The target was a bacterial CARD domain-containing protein.

Target sequence: MASIRRLKKDINYLTDEIVQHGLLINLLYQDVEDKVKDILETALEDRKELMQRVCAKKQTKGVYKQIRKDLIEKVDSSFEKLAELTK

Starting nanobody (VHH) sequence: QVQLVESGGGSVQAGGSLRLSCAASGNNFNAYVMGWFRQGPGKEREGVASISLSRGSTYYTDSVKGRFTISQDNAKNTIYLQMNSLKPEDTAMYFCAGLRPWEYDGRVSMRILYWGRGTQVTVSS

Predicted complex (target, then binder):
């Protein structure tokens, strides 16, 4: 219970970090707005997919560990894509 | 209606410092991110620095990184730009702006809601 609550909090917190960073970049670099938009929309879809897995009625052993691994991988990918826009 | 009002501009010798302020006034100020832009004579407007009003995280363009610092005072709905080690190429009209996103059905809209009128910064050799 506590570990599931923490995982939901981490999914939301890390997704918000991606959005905040994307908005900081978008404000300053208007020519990459469409690319930033795509990255943020992907991050929001990733949040939705991860939350659906956390809340699924049927759970397998180790599923929460796998969800956390997927969260970190998706977040790292989003930040890497944002960093490439400003090079 | 919300107004952004910049202040603190002026003339300074190269190597000097200035501190700009951008105060939001009026009801219903709801920007999520604010930032500074500048436009020099005959040049396109360019971004300078941005700050998240909720988290305080910042971003700087390479041309000002290490010399300029953006900050906020949320109690006053104000952001600042501390400009150190000024160069003649920093001469520009400086504007602040505010952006609020909204999310709808997995789609993101990133709309700039507020622009200031600008404050002039002139750096002489």
């Amino acid at each position: 219970m506590a570990s599931i609550r923490r995982l939901k909090k981490d999914i939301n917190y890390l997704t918000d970090e991606i959005v905040q960073h994307g908005l900081l970049i978008n404000l300053l670099y208007q020519d990459v707005e469409d690319k930033v938009k795509d990255i943020l929309e992907t991050a929001l879809e990733d949040r939705k997919e991860l939350m659906q897995r956390v809340c699924a009625k049927k759970q397998t052993k180790g599923v929460y560990k796998q969800i956390r691994k997927d969260l970190i991988e998706k977040v790292d990918s989003s930040f890497e894509k944002l960093a490439e826009l400003t090079k | 209606q919300v107004q952004l009002v910049e202040s603190g501009g002026g003339s300074v010798q190269a190597g000097g410092s200035l501190r700009l302020s951008c105060a939001a006034s009026g009801n219903n100020f709801n920007a999520y991110v604010m930032g500074w832009f500048r436009q020099g004579p005959g040049k396109e407007r360019e971004g300078v620095a941005s700050i998240s009003l909720s988290r305080g995280s910042t971003y700087y363009t390479d041309s000002v990184k290490g010399r300029f610092t953006i900050s906020q005072d949320n109690a006053k709905n104000t952001i600042y730009l501390q400009m150190n080690s000024l160069k003649p190429e920093d001469t520009a009209m400086y504007f602040c702006a505010g952006l609020r996103p909204w999310e709808y059905d997995g789609r993101v809209s990133m709309r700039i809601l507020y622009w200031g009128r600008g404050t002039q910064v002139t750096v002489s050799s």

All structures and binding outcomes described here were predicted by computation, not measured.

The first variant carried the binder mutations Y32F, R55G and G106A (numbered sequentially along the chain). Y32 in CDR1 had hydrogen-bonded to target Q20 and touched L23, R55 in CDR2 had formed salt bridges with target D16 and E17, and G106 in CDR3 had grazed target E41. The variant was predicted to diminish binding sharply, and the starting design remained the reference. No reliable complex emerged, but removing both the hydroxyl and the positive charge plausibly cost polar anchoring.

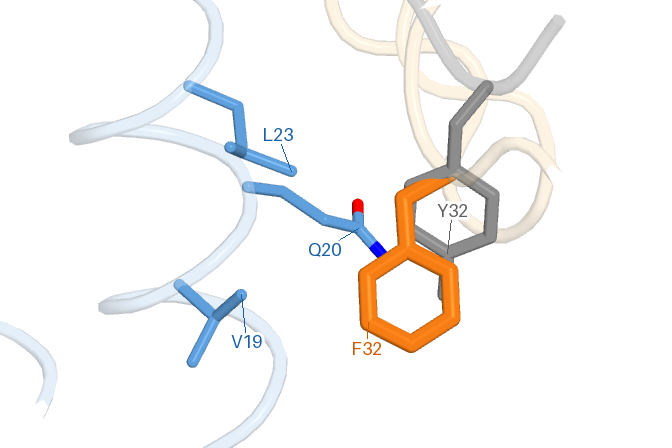
Y32F beside target V19, Q20 and L23, with the old side chain in gray, the new one in orange and target residues in blue. In every panel, a dashed line is a polar contact in that particular model; the text goes by what most predictions agree on, which may be fewer bonds.

S50A, S52K and E103D came next. S50 had hydrogen-bonded to the backbone of target L24 and S52 to target Q20, while E103 had rested against target L44. Predicted binding diminished. K52 gained a salt bridge to target E17 and a hydrogen bond to H21, but both serine bonds disappeared, as did the bond from binder Y32, and the shorter D103 made no lasting contact. The gains apparently did not cover these losses.

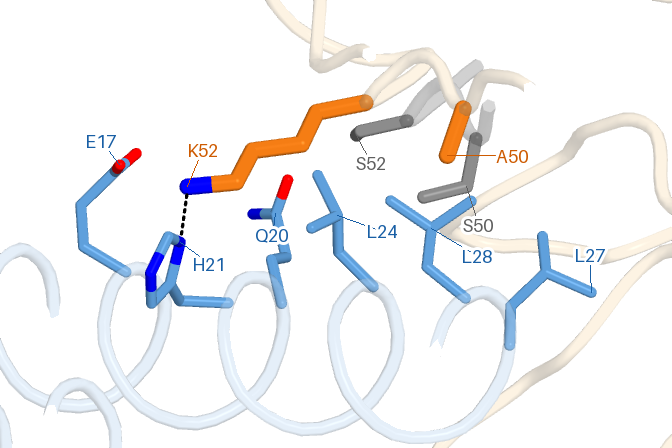
S52K and S50A with target E17, Q20, H21, L24 and L28.

Another variant combined S57Q, Y59A and G106V. S57 and G106 had only brushed the target, whereas Y59 had lain across target H21, L24, I25, L28 and Y29 and hydrogen-bonded to T86. This set was predicted to diminish binding. Q57 bonded to target E17 and V106 reached target L44 and E45, but A59 retained only target L28. A methyl group was probably a poor substitute for an aromatic ring on so broad and largely hydrophobic a surface.

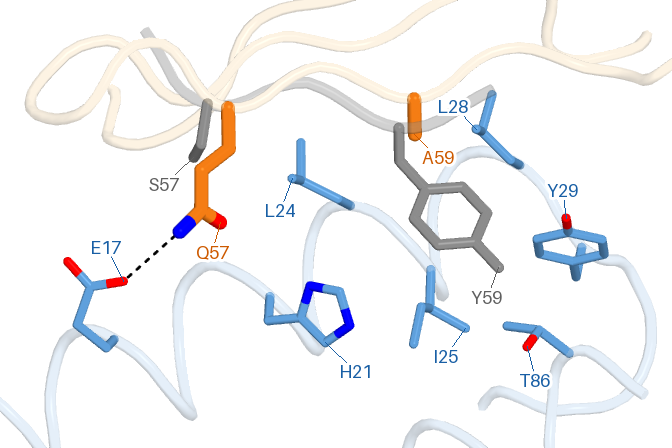
Y59A and S57Q with target E17, H21, L24, I25, L28 and Y29.

R55Y and R100E replaced two binder arginines, the first paired with target D16 and E17 and the second without a steady partner. The result was diminished binding in the prediction. Y55 touched only target Q20, and E100 remained unengaged. The lost salt bridges offered a likely explanation, perhaps compounded by the shift toward negative charge near an acidic stretch of the target.

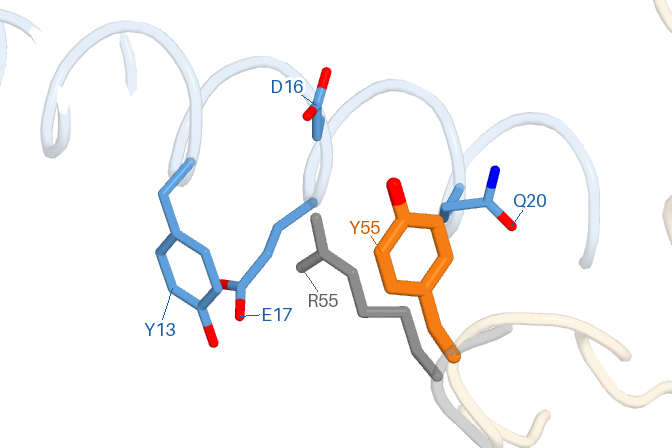
R55Y with target Y13, D16, E17 and Q20.

S109D and M110I altered adjacent CDR3 residues. S109 had made no persistent contact, while M110 had nestled among target L23, N26, E33, V36 and K37. The pair was predicted to boost binding, and this variant became the reference. I110 kept those neighbors and added a backbone hydrogen bond to target N26, while D109 found no partner. In the binder framework, the backbones of R45 and G47 gained hydrogen bonds to target Q30 and L28, respectively, although Y59 lost target T86. The less flexible, branched isoleucine may have steadied the loop, but its effect could not be separated from that of the aspartate.

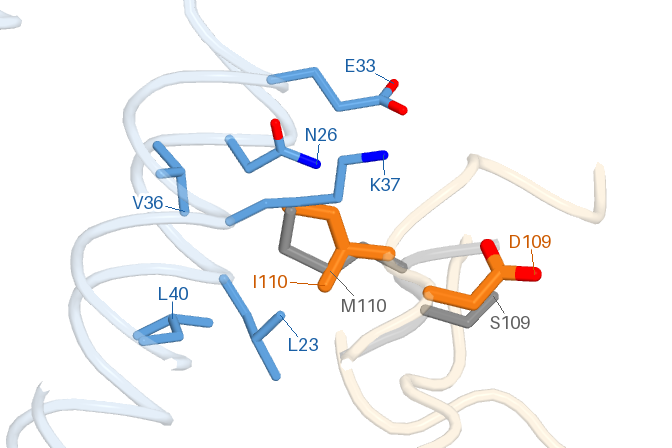
M110I and S109D with target L23, N26, E33, V36 and K37.

On this background, S52Y and P101Y introduced two tyrosines. S52 had hydrogen-bonded to target Q20, and P101 had touched target L23. Together they boosted predicted binding and were carried forward in the new reference. Y52 lay against target Q20 without the hydrogen bond, Y101 covered target V19 as well as L23, and binder E103 gained a salt bridge to target R47. Wider nonpolar coverage and the added ion pair could both have contributed.

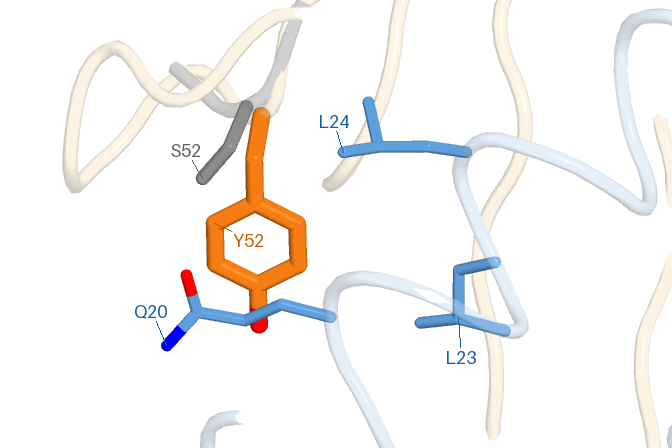
S52Y with target Q20, L23 and L24.

The next variant contained S50E, S57N and I112L. S50 had sat against target L24 and L28, bonding to the L24 backbone; S57 by now bonded to target Q20, and I112 touched target L27. Computed binding was greatly diminished, and the nanobody could not be placed with confidence. One plausible cause was the glutamate, which would put a longer, charged side chain among leucines that offer nothing in exchange for its lost hydration.

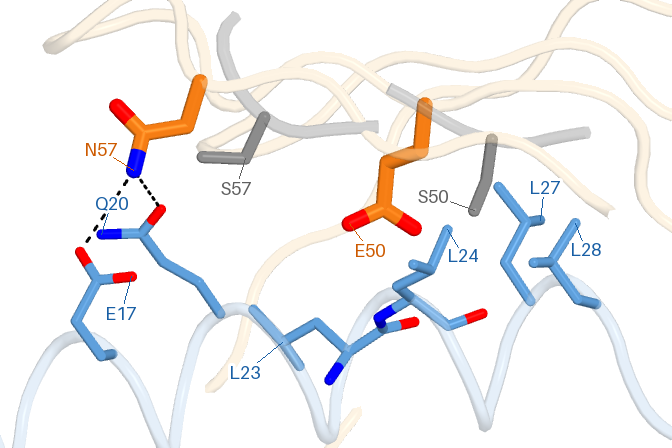
S50E and S57N with target E17, Q20, L24, L27 and L28.

S50T changed the same serine, accompanied by T58Y and G106Y at positions that had skimmed target L24 and E41, respectively. These mutations were predicted to diminish binding severely. T50 preserved the hydrogen bond and Y106 reached target L44 and E45, yet binder G47 lost its backbone bond to target L28, and binder Y59 and T61 lost target I25 and Y29, respectively. The added bulk may have shifted the framework, though the contacts did not fully explain so large a decline.

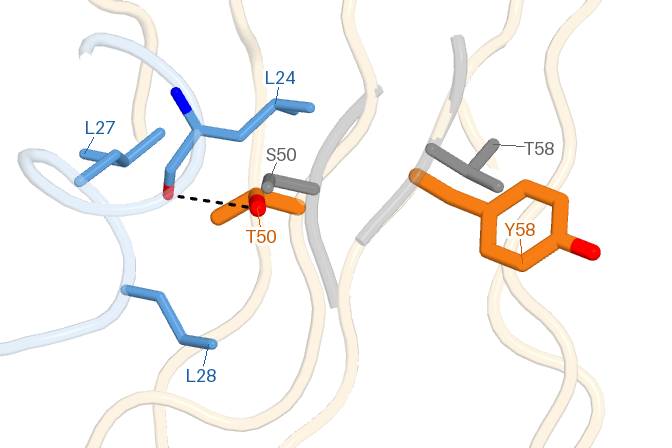
S50T and T58Y with target L24, L27 and L28.

V33A, Y52L and I112L were then tested together. V33 had contacted target L23, L24 and L27, with Y52 against target Q20 and I112 against target L27. Binding diminished in the model. L52 and L112 kept their predecessors' partners, but A33 scarcely reached target L27, and binder L99 lost target L23 and N26. Shortening the valine probably left the leucine patch less well covered.

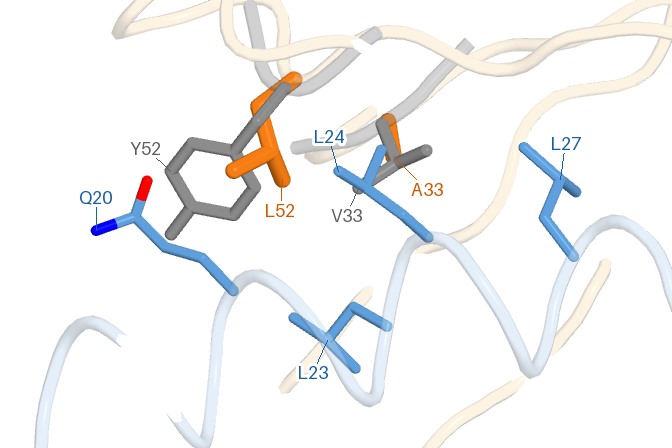
Y52L and V33A with target Q20, L23, L24 and L27.

I51Q and L99Y followed. I51 had made only glancing contact with target L24, while L99 had fitted against target L23, N26 and L27. The prediction was for diminished binding. Y99 hydrogen-bonded to the backbone of target L23, but it and binder I110 no longer lay against target N26, and binder V33 lost target L24. With Q51 still peripheral, this suggested that the larger ring disturbed its neighbors.

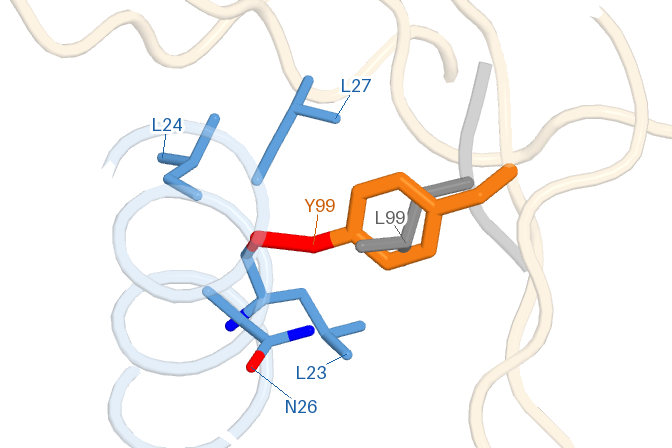
L99Y with target L23, L24, N26 and L27.

I110M and R111P restored the original methionine and placed a proline beside it. I110 had touched target L23, N26 and K37, whereas R111 had no regular partner. The combination was predicted to diminish binding markedly and gave no dependable bound arrangement. Since methionine had been accommodated in the starting design, proline may have added to the damage by restricting the CDR3 backbone.

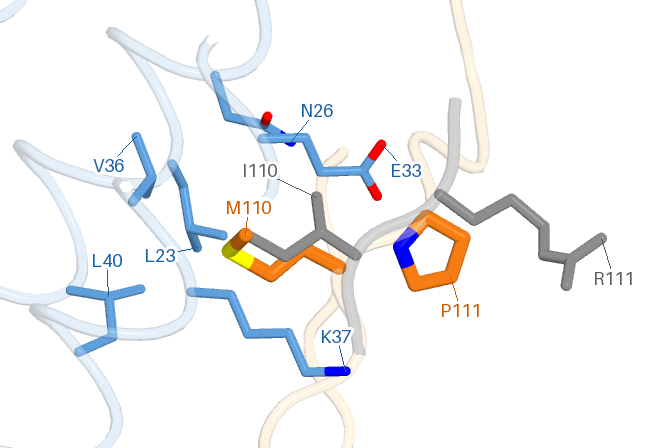
I110M and R111P with target L23, N26, V36, K37 and L40.

S50M, R55P and Y101L changed three contacting residues. S50 had bonded to the backbone of target L24, R55 had paired with target E17, and Y101 had covered target V19 and L23. Predicted binding diminished steeply, leaving no trustworthy complex to inspect. Crowding at position 50, loss of charge and flexibility at 55, and reduced coverage at 101 were all possible causes.

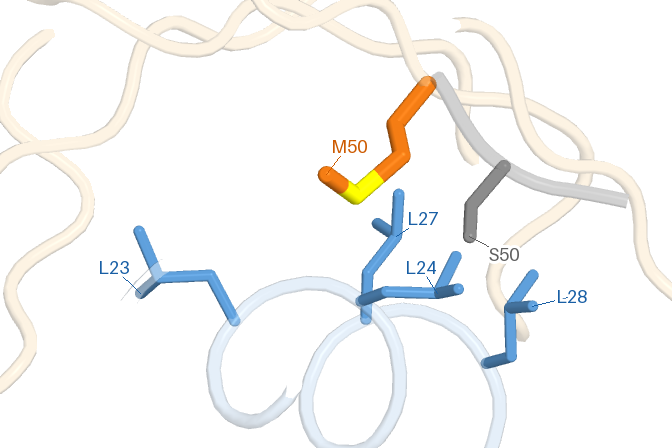
S50M with target L23, L24, L27 and L28.

Y101D was paired with V108M. While Y101 had lain over target V19 and L23, V108 had rested on target L40 and E41, bonding to E41 through its backbone. This variant was predicted to diminish binding strongly. M108 kept those contacts and added target L44, but D101 lost target V19, and the salt bridge from binder E103 to target R47 disappeared. A small, charged residue on a nonpolar patch seemed the likelier liability.

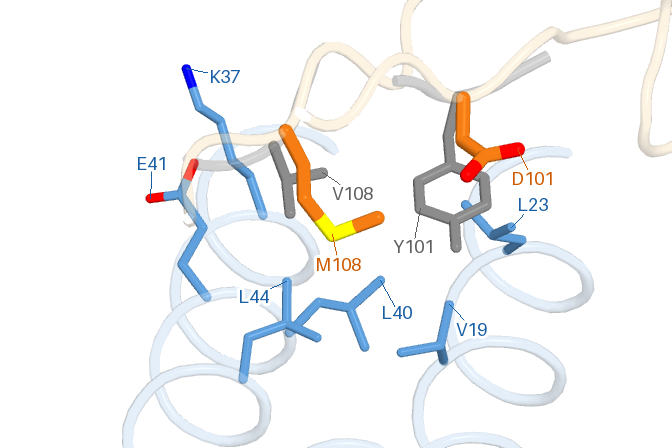
V108M and Y101D with target V19, L23, L40, E41 and L44.

Y32N, S57N and I112T placed one mutation in each CDR. Y32 no longer had a steady contact, S57 hydrogen-bonded to target Q20, and I112 leaned on target L27. A boost in predicted binding made this variant the reference. N32 remained unengaged, N57 kept the bond to target Q20, and T112 only grazed target L27, while binder Y59 gained a hydrogen bond to target Y29. That bond may have helped, but the contacts did not reveal which mutation was responsible.

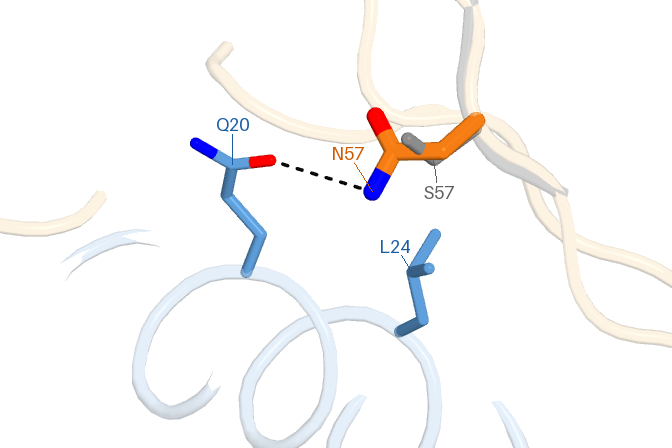
S57N with target Q20 and L24.

A97Y, E103I and I110Y were all in CDR3. A97 had just reached target L27, E103 had touched target L44 and paired with R47, and I110 had sat among target L23, N26 and K37. Modelled binding was heavily diminished, and no convincing placement was found. Two new rings may have overfilled the interface, and isoleucine could not have maintained the salt bridge.

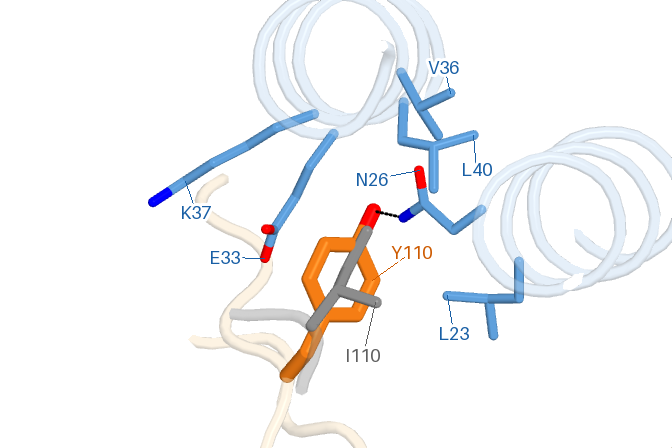
I110Y with target L23, N26, V36, K37 and L40.

R55E, Y101V and V108D replaced residues that had contacted, in turn, target Q20, target V19 and L23, and target L40 and E41. They were predicted to diminish binding by a wide margin. The bound geometry was uncertain, but repulsion was a reasonable inference: E55 would lie near target D16 and E17, and D108 beside target E41. Valine would also offer less surface than the tyrosine it replaced.

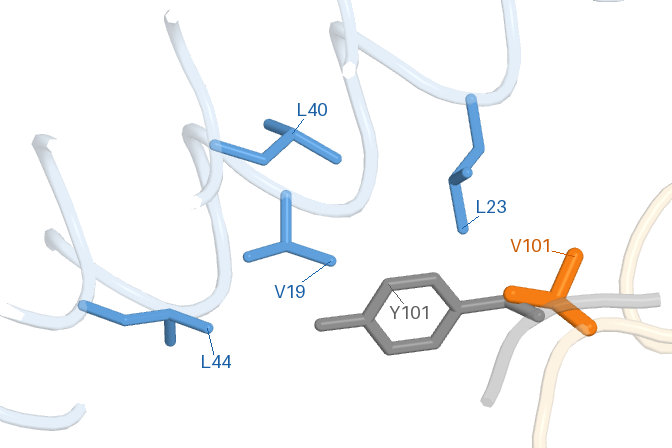
Y101V, with the variant overlaid on the reference pose, beside target V19, L23, L40 and L44.

Y101R and V108P changed the ring over target V19 and L23 and the valine whose backbone bonded to target E41. Predicted binding was greatly diminished, and the new contacts could not be assigned reliably. Arginine would bring charge onto a nonpolar patch, while proline, which lacks an amide hydrogen, could have disrupted the backbone bond or reshaped the loop.

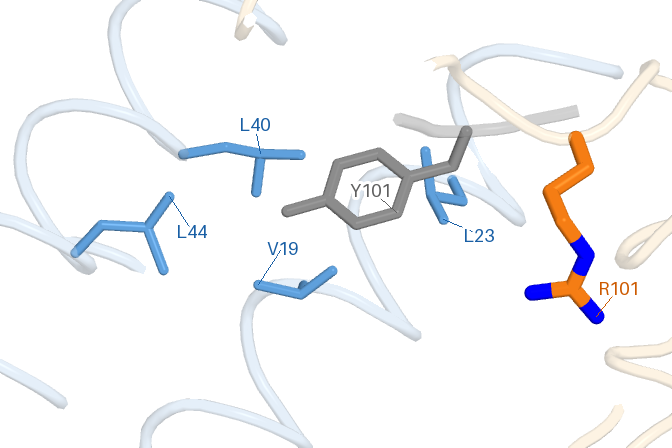
Y101R, with the variant overlaid on the reference pose, beside target V19, L23, L40 and L44.

The best design overall carried Y32N, S52Y, S57N, P101Y, S109D, M110I and I112T. Together these mutations were predicted to boost binding greatly over the starting nanobody, and the interface was modelled with confidence.

Final sequence: QVQLVESGGGSVQAGGSLRLSCAASGNNFNANVMGWFRQGPGKEREGVASIYLSRGNTYYTDSVKGRFTISQDNAKNTIYLQMNSLKPEDTAMYFCAGLRYWEYDGRVDIRTLYWGRGTQVTVSS

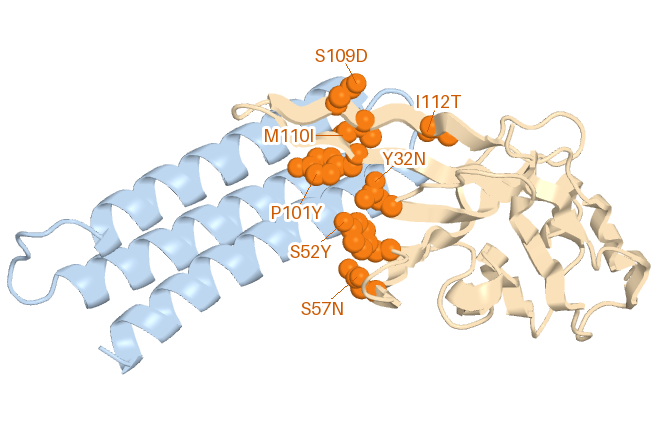
The final complex, with the target in pale blue, the binder in pale orange and side chains that differ from the start as orange spheres.

The predictions favored a binder that covered the target's hydrophobic helical face, formed by V19, L23, L24, L27 and L28, with closely fitting nonpolar side chains. On the binder, these were aliphatic at V33, L99 and I110 and aromatic at F37, Y59 and Y101, with V108 extending the contact to target L40 and E41. A small serine at binder position 50 bonded to the target backbone amid the leucines. Around this core, binder Y52, R55 and N57 met target Q20, acidic E103 paired with target R47, and the backbones of R45, G47 and V108 supplied further hydrogen bonds. Binder positions 32 and 112 accepted smaller polar residues, and D109 was tolerated despite lying near target E33.

The predictions disfavored variants that replaced binder S50, R55 or G106, trimmed V33 or Y59 to alanine, put tyrosine at 99 or 110, placed charge at 101 or 108, or introduced proline at 55, 108 or 111. Because every variant carried more than one mutation, these preferences remained inferences from combinations. Across them, an added contact seldom boosted predicted binding when the existing hydrophobic coverage and backbone hydrogen bonds were disturbed.